Researcher: How does the starting design sit on its target, the HTH luxR-type domain-containing protein from Actinomycetes?

Target: MRIGRPVTSTLTPRELEVAELIAEGLSNPQIAVRLLIAKRTVDAHVRNILAKGGLASRTQVAAWFAERTQWADA

Starting nanobody: QVQLQESGGGLVQAGDSLRLSCAASGRTSNVYAMGWFRQAPGKEREFVAGIMRVSGSTHYADFVKGRFTISRDNVKNTVYLQMNSLKPEDTAVYYCAALSPGPGGSFNGPSIYWGQGTQVTVSS

Computed backbone of the complex, before any changes:
């Protein structure tokens, strides 16, 4: 067993959707409307994304997601 | 984990149109982007177009210049590339690609899945 390796390094499909919309610049209420879920559910997804990624802010989520969607080095 | 099957390639004349399709199957629930690349003989594979799963935002290589349009049917897990005003320099094998989180975690690099390719040949 490895100590210190995060067990929360994988985003769920819904968390990936939320991360994409964060990268598009949507607020949590806007994400809630887009995905047809409660705002408090979006708030929880954002907290989980931050925790799983060791990220401090929505801006870091947006930057991370943008890096992962650049096709140029494929 | 994700299988991609392209279709719609063929031999056409300059100025013609073609529509490519790519059906995704398997573990598609965490595919967050799909797109098209192409490779001509003796050249590196190059990006053509991509589309994001939720937002539907699209990206195109500069050489497309409005001639190609990418679209997606989320119910069918299928992406399309409508290619208009085809030129001989568009001759290539066109590959569908899909992005998902890698097996080592979402914050590592993405996994890229590739189709087998479909040949597009544009004669003058």
């Amino acid at each position: 067993m490895r100590i210190g390796r995060p067990v929360t390094s994988t985003l769920t499909p819904r968390e990936l959707e939320v991360a994409e919309l964060i990268a598009e610049g949507l607020s949590n209420p806007q994400i809630a409307v887009r995905l047809l879920i409660a705002k408090r559910t979006v708030d929880a997804h954002v907290r989980n994304i931050l925790a799983k990624g060791g990220l401090a802010s929505r801006t870091q989520v947006a930057a991370w997601f943008a890096e992962r969607t650049q096709w140029a080095d494929a | 984990q994700v299988q991609l099957q392209e279709s719609g390639g063929g031999l056409v004349q300059a100025g013609d149109s073609l529509r490519l399709s790519c059906a995704a199957s398997g573990r598609t629930s965490n595919v967050y982007a799909m797109g098209w690349f192409r490779q001509a003989p003796g050249k590196e594979r190059e990006f053509v177009a991509g589309i994001m799963r939720v937002s539907g935002s699209t990206h195109y290589a500069d050489f497309v210049k409005g001639r190609f349009t990418i679209s997606r049917d989320n119910v069918k897990n299928t992406v399309y590339l409508q290619m208009n005003s085809l030129k001989p320099e568009d001759t290539a094998v066109y590959y569908c690609a899909a992005l998902s989180p890698g097996p080592g975690g979402s914050f590592n690099g993405p996994s890229i899945y590739w189709g087998q390719g479909t040949q597009v040949t544009v004669s003058s």

Modeller: With each chain numbered sequentially, the nanobody's Tyr32 in CDR1 rests on target Phe65, Arg68 and Thr69. CDR2 meets helical target residues Glu17, Glu20 and Glu24, while Phe107 in CDR3 lies against target Leu11, Lys52, Gly53 and Trp64. Several nanobody side chains surround target Trp71, in a loop. All structures and outcomes here are computed, with a predicted interface score standing in for measurement.

Researcher: Taking this design as the reference, what does Y32A/V54L/F107Y do?

Modeller: It comes out far behind in the prediction, with no reliable pose. Alanine removes the ring lying on target Phe65, leucine enlarges a contact with target Leu21, and tyrosine adds a hydroxyl near target Leu11 and Trp64. Any of these could be responsible.

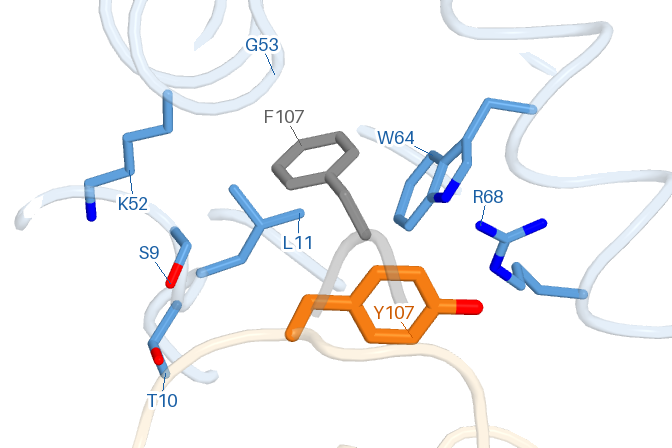
F107Y overlaid on the earlier pose near target Leu11 and Trp64, with the old side chain gray, the new orange and target residues blue. Here and below, any dashes link polar atoms that lie close in one sampled model; the discussion ignores those that don't recur across predictions.

Researcher: And L99Y/F107V/P110G?

Modeller: It is far inferior by the score, and its placement is uncertain. Losing Phe107's broad hydrophobic contact may matter, as may loosening CDR3 with glycine. The effect of replacing Leu99, against target Trp71, cannot be separated out.

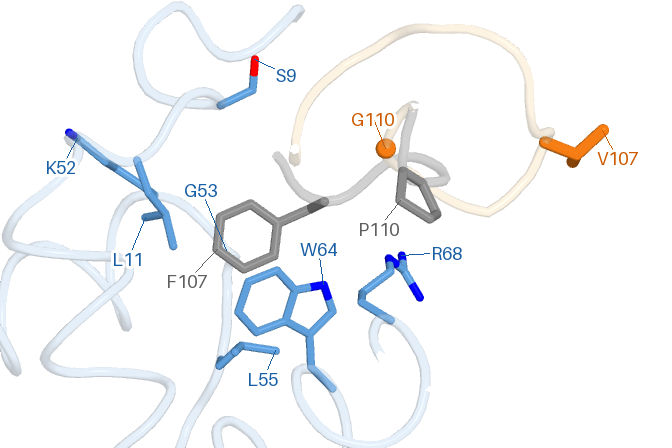
F107V/P110G overlaid on the earlier pose near target Leu11, Trp64 and Arg68.

Researcher: What about G35A/L99Y/G104V?

Modeller: Predicted binding is improved, and this becomes the reference. The pose shifts. Gly104 had no consistent contact, but Val104 pairs backbones with target Ser9 and nestles against target Leu11, Lys52, Gly53 and Trp64, where Phe107 sat. Ala35 makes fuller contact with target Trp71, and Tyr99 keeps leucine's contact there. Added nonpolar packing plausibly helps, though the three share the credit.

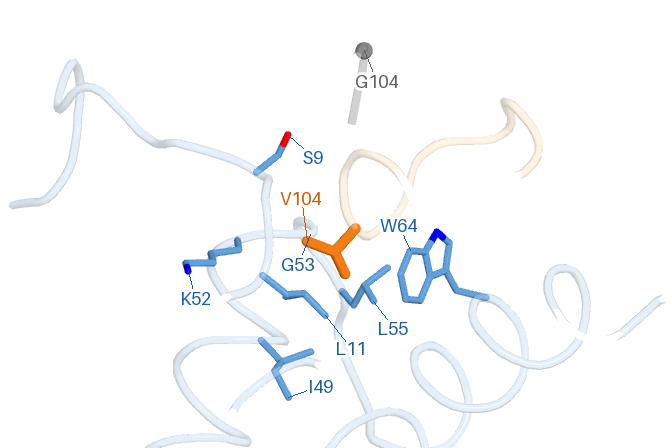
G104V near target Ser9, Leu11 and Trp64, with the old binder laid onto the new pose.

Researcher: How does A35G/Y99R fare?

Modeller: It is predicted to be very harmful, leaving no dependable pose. Both original side chains lie against target Trp71. Removing a methyl group and swapping a ring for a flexible, charged chain probably strips that tryptophan of support.

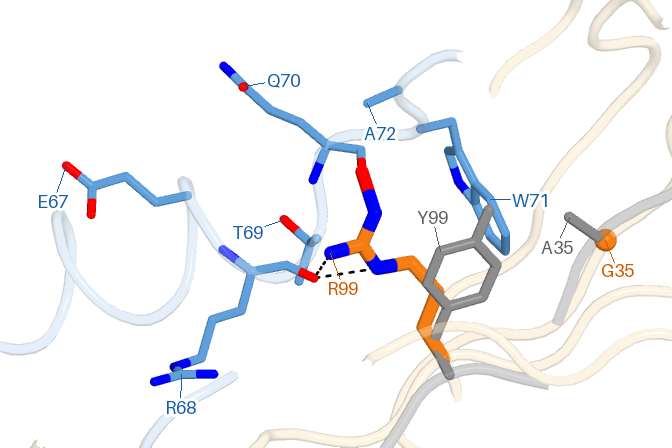
A35G/Y99R near target Trp71 and Ala72.

Researcher: What happens with P101L/V104G?

Modeller: Predicted binding is sharply reduced, and the pose moves. Gly104 loses the backbone bond to target Ser9 and valine's packing. Leu101 still touches target Trp64 and reaches target Leu11, but gives up proline's contact with target Leu16 and its backbone bond to target Arg68. Phe107 picks up target Gly53 and Leu55, apparently too little to compensate.

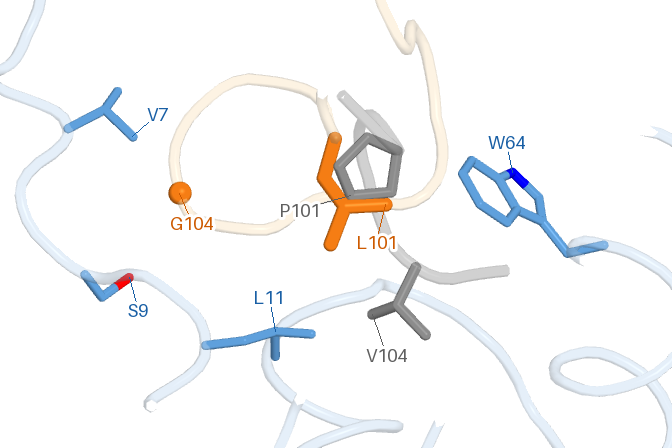
P101L/V104G near target Ser9, Leu11 and Trp64, with the old binder laid onto the new pose.

Researcher: And M52Y alone?

Modeller: It comes out behind in the prediction. Met52 touches target Glu20, Phe65, Thr69 and Trp71. Tyrosine loses target Phe65, and hydrogen bonds from Ser55 to target Glu24 and from His59 to target Trp71 disappear. A rigid ring seems to fit this space less well.

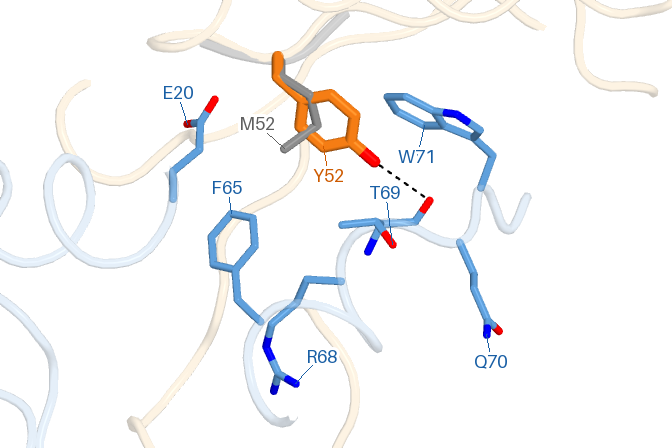
M52Y among target Glu20, Phe65, Thr69 and Trp71.

Researcher: What does M34Y do?

Modeller: It is superior by the score and joins the reference. Both methionine and tyrosine only graze target Trp71, so direct contact doesn't explain the gain. Elsewhere, Arg45 gains a hydrogen bond to the backbone of target Asp73 and Ile112 reaches target Ala72, while His59 loses its bond to target Trp71. The effect may be indirect, through the nanobody's own packing.

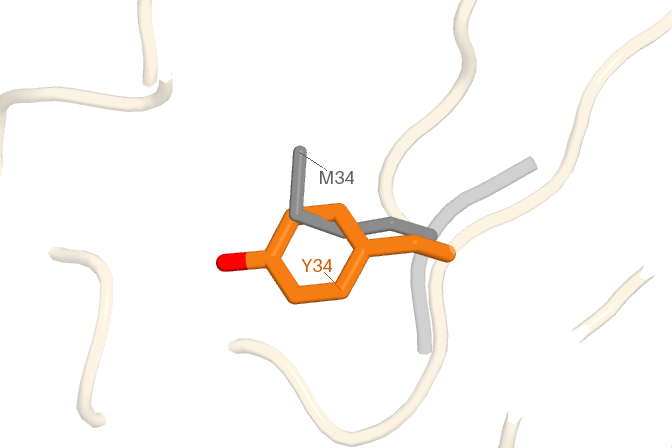
M34Y, with no target residue close enough to be drawn.

Researcher: How about G105M?

Modeller: It is far inferior by the score. Methionine presses on target Gly53 and Trp64, which glycine only brushed, but Val104 loses target Lys52, and Arg45 loses its salt bridge and hydrogen bond to target Asp73. A side chain here may crowd the loop or prevent a backbone shape that glycine allows.

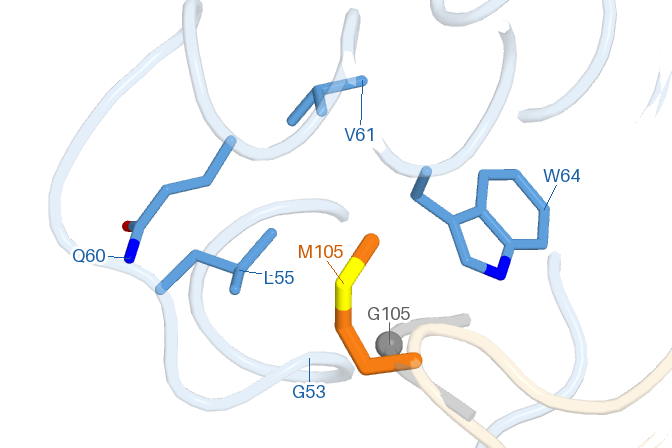
G105M near target Gly53, Leu55 and Trp64.

Researcher: What follows from Y34M/Y99L/V104G?

Modeller: Predicted binding is greatly reduced, with a shifted pose. Position 34 remains peripheral. Leu99 still touches target Trp71 but lacks tyrosine's hydrogen bond to the backbone of target Ala72. Gly104 surrenders valine's packing, Ser106 takes over the pairing with target Ser9, and Arg45 lets go of target Asp73. These reversions appear to weaken two separate patches.

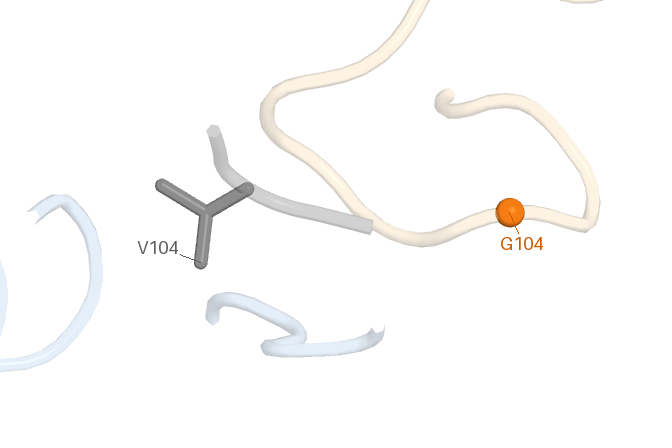
V104G with the old binder laid onto the new pose and no target residue close enough to be drawn.

Researcher: And V31L/G105I?

Modeller: The pair is predicted to be very harmful. Leu31, like valine, hardly reaches target Leu16. Ile105 gains contact with target Gly53, but Ser106 loses its backbone bond to target Trp64, and Arg45 its hydrogen bond to target Asp73. This fits a need for glycine at 105, although Leu31 may contribute.

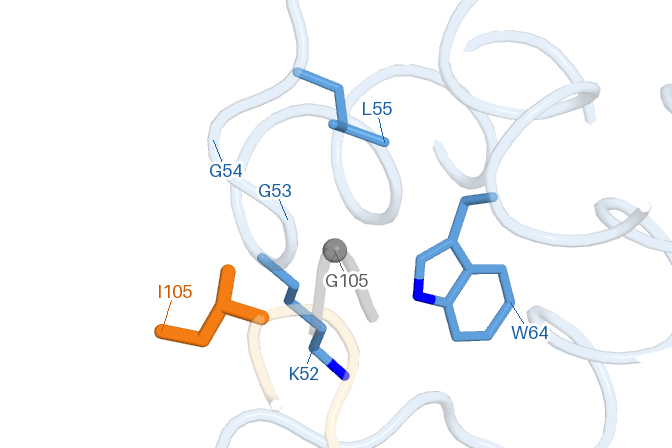
G105I near target Gly53, Leu55 and Trp64.

Researcher: What of M52F/Y99L/I112A?

Modeller: It comes out far behind in the prediction, without a trustworthy pose. Phenylalanine puts a ring where tyrosine fared poorly, leucine cannot bond to target Ala72, and alanine trims a side chain that spanned target Ala72, Asp73 and Ala74. Each is a plausible cost.

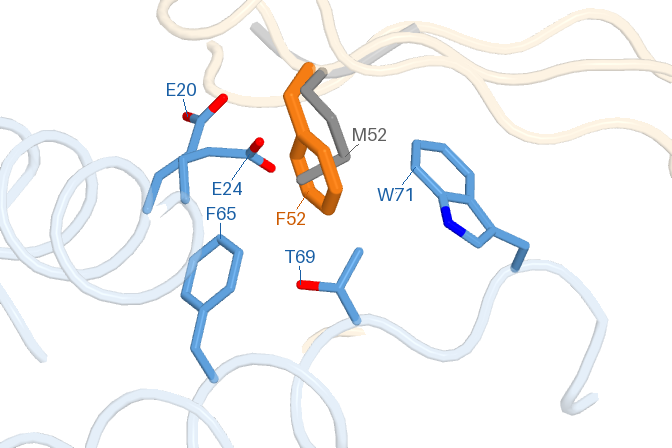
M52F near target Glu20, Phe65 and Trp71.

Researcher: What does Y32G do?

Modeller: Predicted binding is heavily reduced. Tyr32 lies against target Leu16, Phe65 and Arg68 and hydrogen-bonds to that arginine's backbone, whereas glycine only skims the surface. Arg45 also loses target Asp73. As a lone substitution, this is good evidence that the tyrosine anchors the modelled interface.

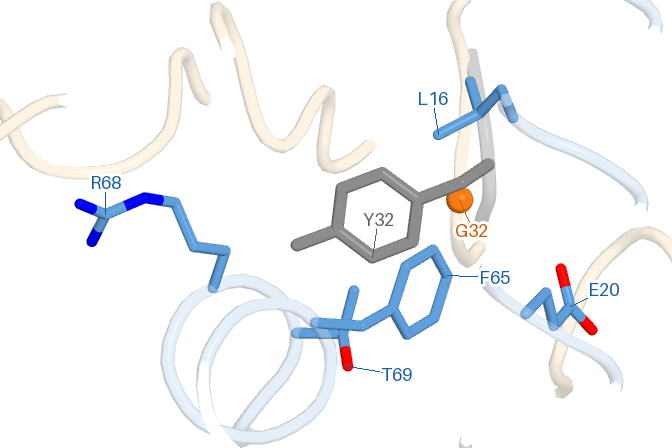
Y32G near target Leu16, Phe65 and Arg68.

Researcher: And M52G/N108S/G109S?

Modeller: It is far inferior by the score, and the pose changes. Gly52 abandons methionine's packing on target Phe65, Thr69 and Trp71. Ser108 keeps the backbone bond to target Arg68 and adds a bond to target Val7, while position 109 stays marginal. The emptied space at 52 is a likely cause, though it isn't isolated.

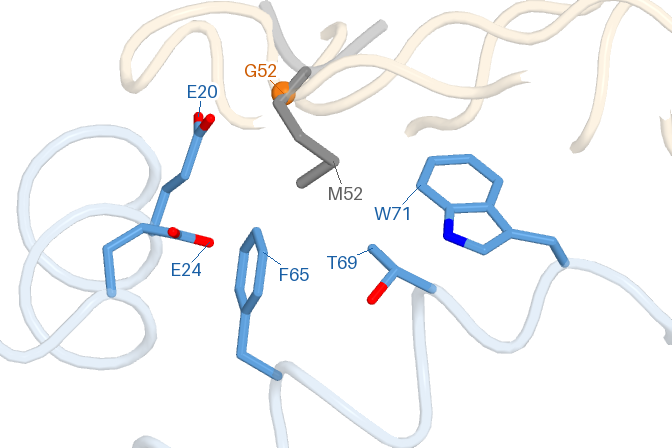
M52G near target Glu20, Phe65, Thr69 and Trp71.

Researcher: How does M52L/P103S compare?

Modeller: Predicted binding is essentially unchanged, so the reference stays. Leucine keeps methionine's contacts except target Phe65. Ser103 makes a backbone bond to target Trp64, which proline scarcely touched, while Ser106 loses its own. That looks like an even exchange.

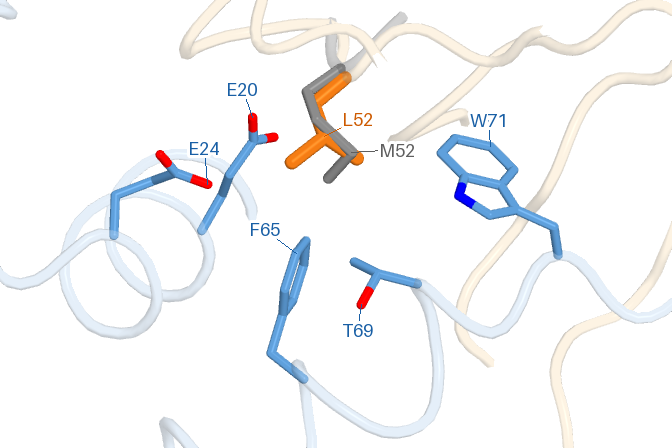
M52L near target Glu20, Phe65, Thr69 and Trp71.

Researcher: What about G102V/G105V?

Modeller: It is predicted to be very harmful, and no convincing pose emerges. Both glycines sit at the edge of contact with target Trp64. Branched valines restrict the backbone and add bulk, which may disrupt the CDR3 turn carrying Val104.

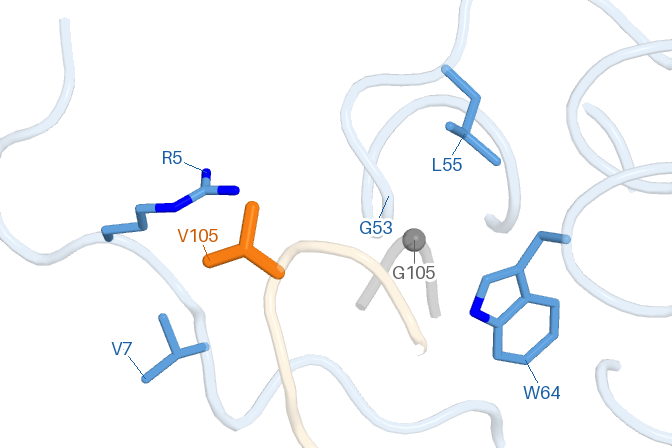
G105V overlaid on the earlier pose near target Gly53, Leu55 and Trp64.

Researcher: And A33G/M52L?

Modeller: It comes out ahead in the prediction and becomes the reference. Leu52 keeps all of methionine's partners, including target Phe65. Gly33 touches target Trp71 less than alanine did, and His59 regains its hydrogen bond to that tryptophan, though Ser55 and Ser106 each lose a bond. Since leucine brought no gain alongside P103S, glycine may be making room for it or the tryptophan, but neither substitution is isolated.

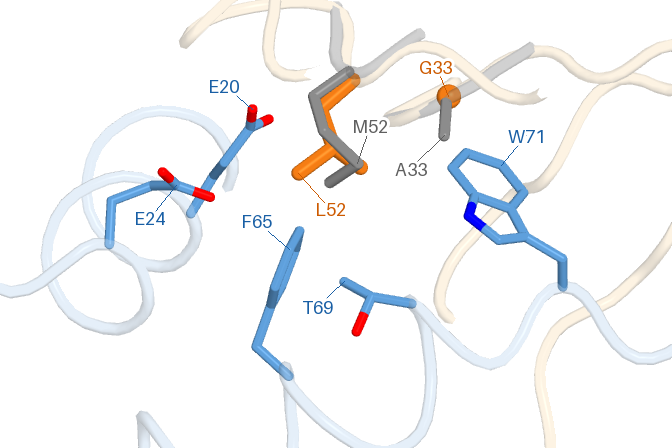
A33G/M52L near target Glu20, Phe65, Thr69 and Trp71.

Researcher: What happens with R53Y/V54K/N108D?

Modeller: Predicted binding is strongly reduced, and the pose is unresolved. Tyrosine cannot keep Arg53's salt bridge to target Glu17. Lysine might suit the nearby glutamates, but it replaces valine's compact contact with target Leu21. Aspartate adds charge where Asn108 binds target Arg68 through its backbone. The blame cannot be divided.

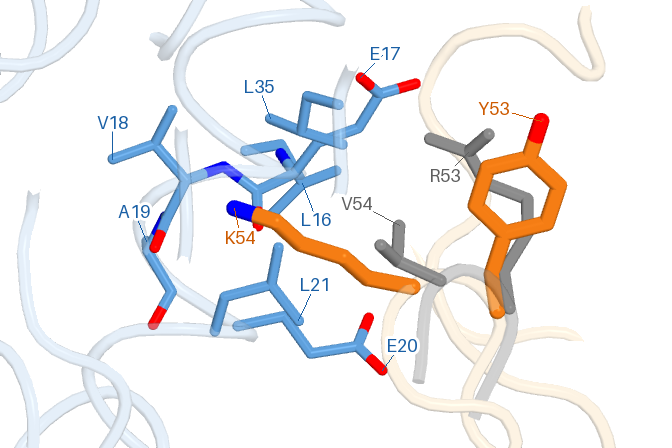
R53Y/V54K overlaid on the earlier pose near target Glu17, Glu20 and Leu21.

Researcher: And L52V/S106Y?

Modeller: It is far inferior by the score, with no credible placement. Valine may be too short to bridge target Phe65 and Trp71 as leucine does. Tyrosine may also crowd the loop where Ser106 only grazes target Trp64 and Arg68.

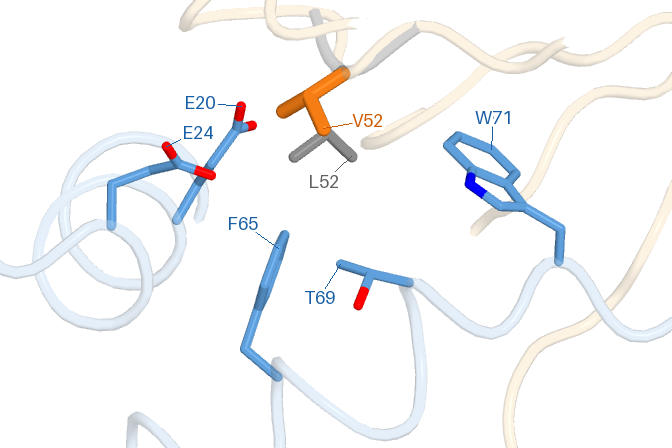
L52V overlaid on the earlier pose near target Glu20, Phe65 and Trp71.

Researcher: What does G33Q/I51P do?

Modeller: It comes out far behind in the prediction, again without a reliable pose. Neither original residue makes much contact with target Trp71. Glutamine could crowd that tryptophan, and proline could distort the strand leading into CDR2.

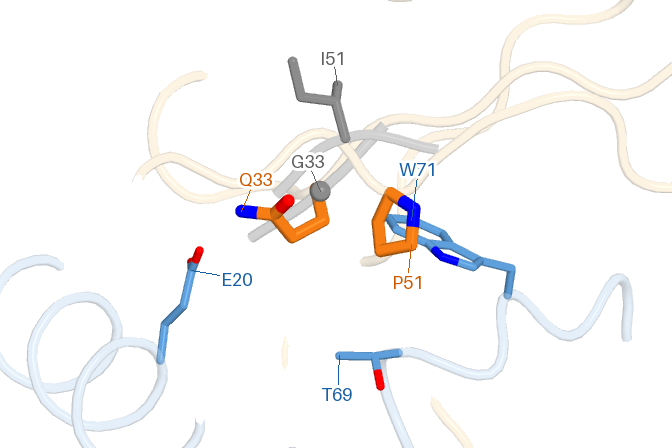
G33Q/I51P overlaid on the earlier pose near target Glu20, Thr69 and Trp71.

Researcher: Which design is best overall?

Modeller: The one carrying A33G/M34Y/G35A/M52L/L99Y/G104V. It is far superior to the start by the score, and its predicted interface is confident.

Final nanobody: QVQLQESGGGLVQAGDSLRLSCAASGRTSNVYGYAWFRQAPGKEREFVAGILRVSGSTHYADFVKGRFTISRDNVKNTVYLQMNSLKPEDTAVYYCAAYSPGPVGSFNGPSIYWGQGTQVTVSS

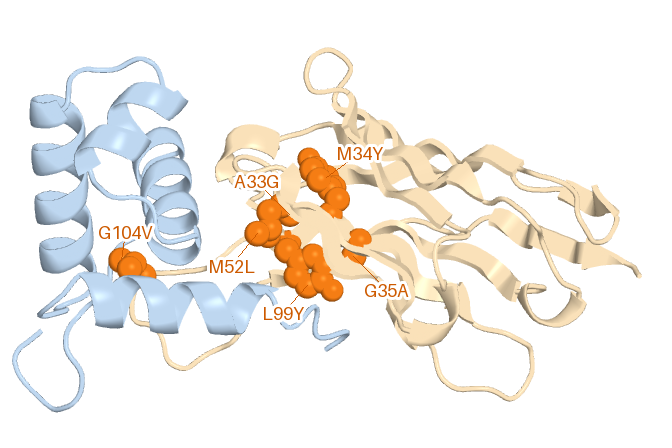
The whole final complex, with the target pale blue, the binder pale orange and side chains that differ from the start as orange spheres.

Researcher: So what does this target want from a binder?

Modeller: The predictions favor close nonpolar packing around target Trp71, supplied by the nanobody's Ala35, Phe47, Leu52 and Tyr99, with little bulk at 33. Position 52 suits a medium-sized aliphatic chain such as leucine or methionine. Tyr32 supplies a ring and a hydrogen bond at target Phe65 and Arg68, while Tyr34 seems to help indirectly.

In CDR3, they favor compact, hydrophobic Val104 against target Leu11 and Trp64, with its backbone paired to target Ser9, supported by Pro101 and Gly105. The favored designs also keep Val54 on target Leu21, serines at 55 and 57 by target Glu20 and Glu24, and salt bridges from Arg53 to target Glu17 and Arg45 to target Asp73.

The predictions argue against removing Tyr32's side chain, placing a ring at 52 or adding bulk at 105. Less certainly, because those substitutions come in groups, they also disfavor shrinking 52 or 104 and putting a charge at 99.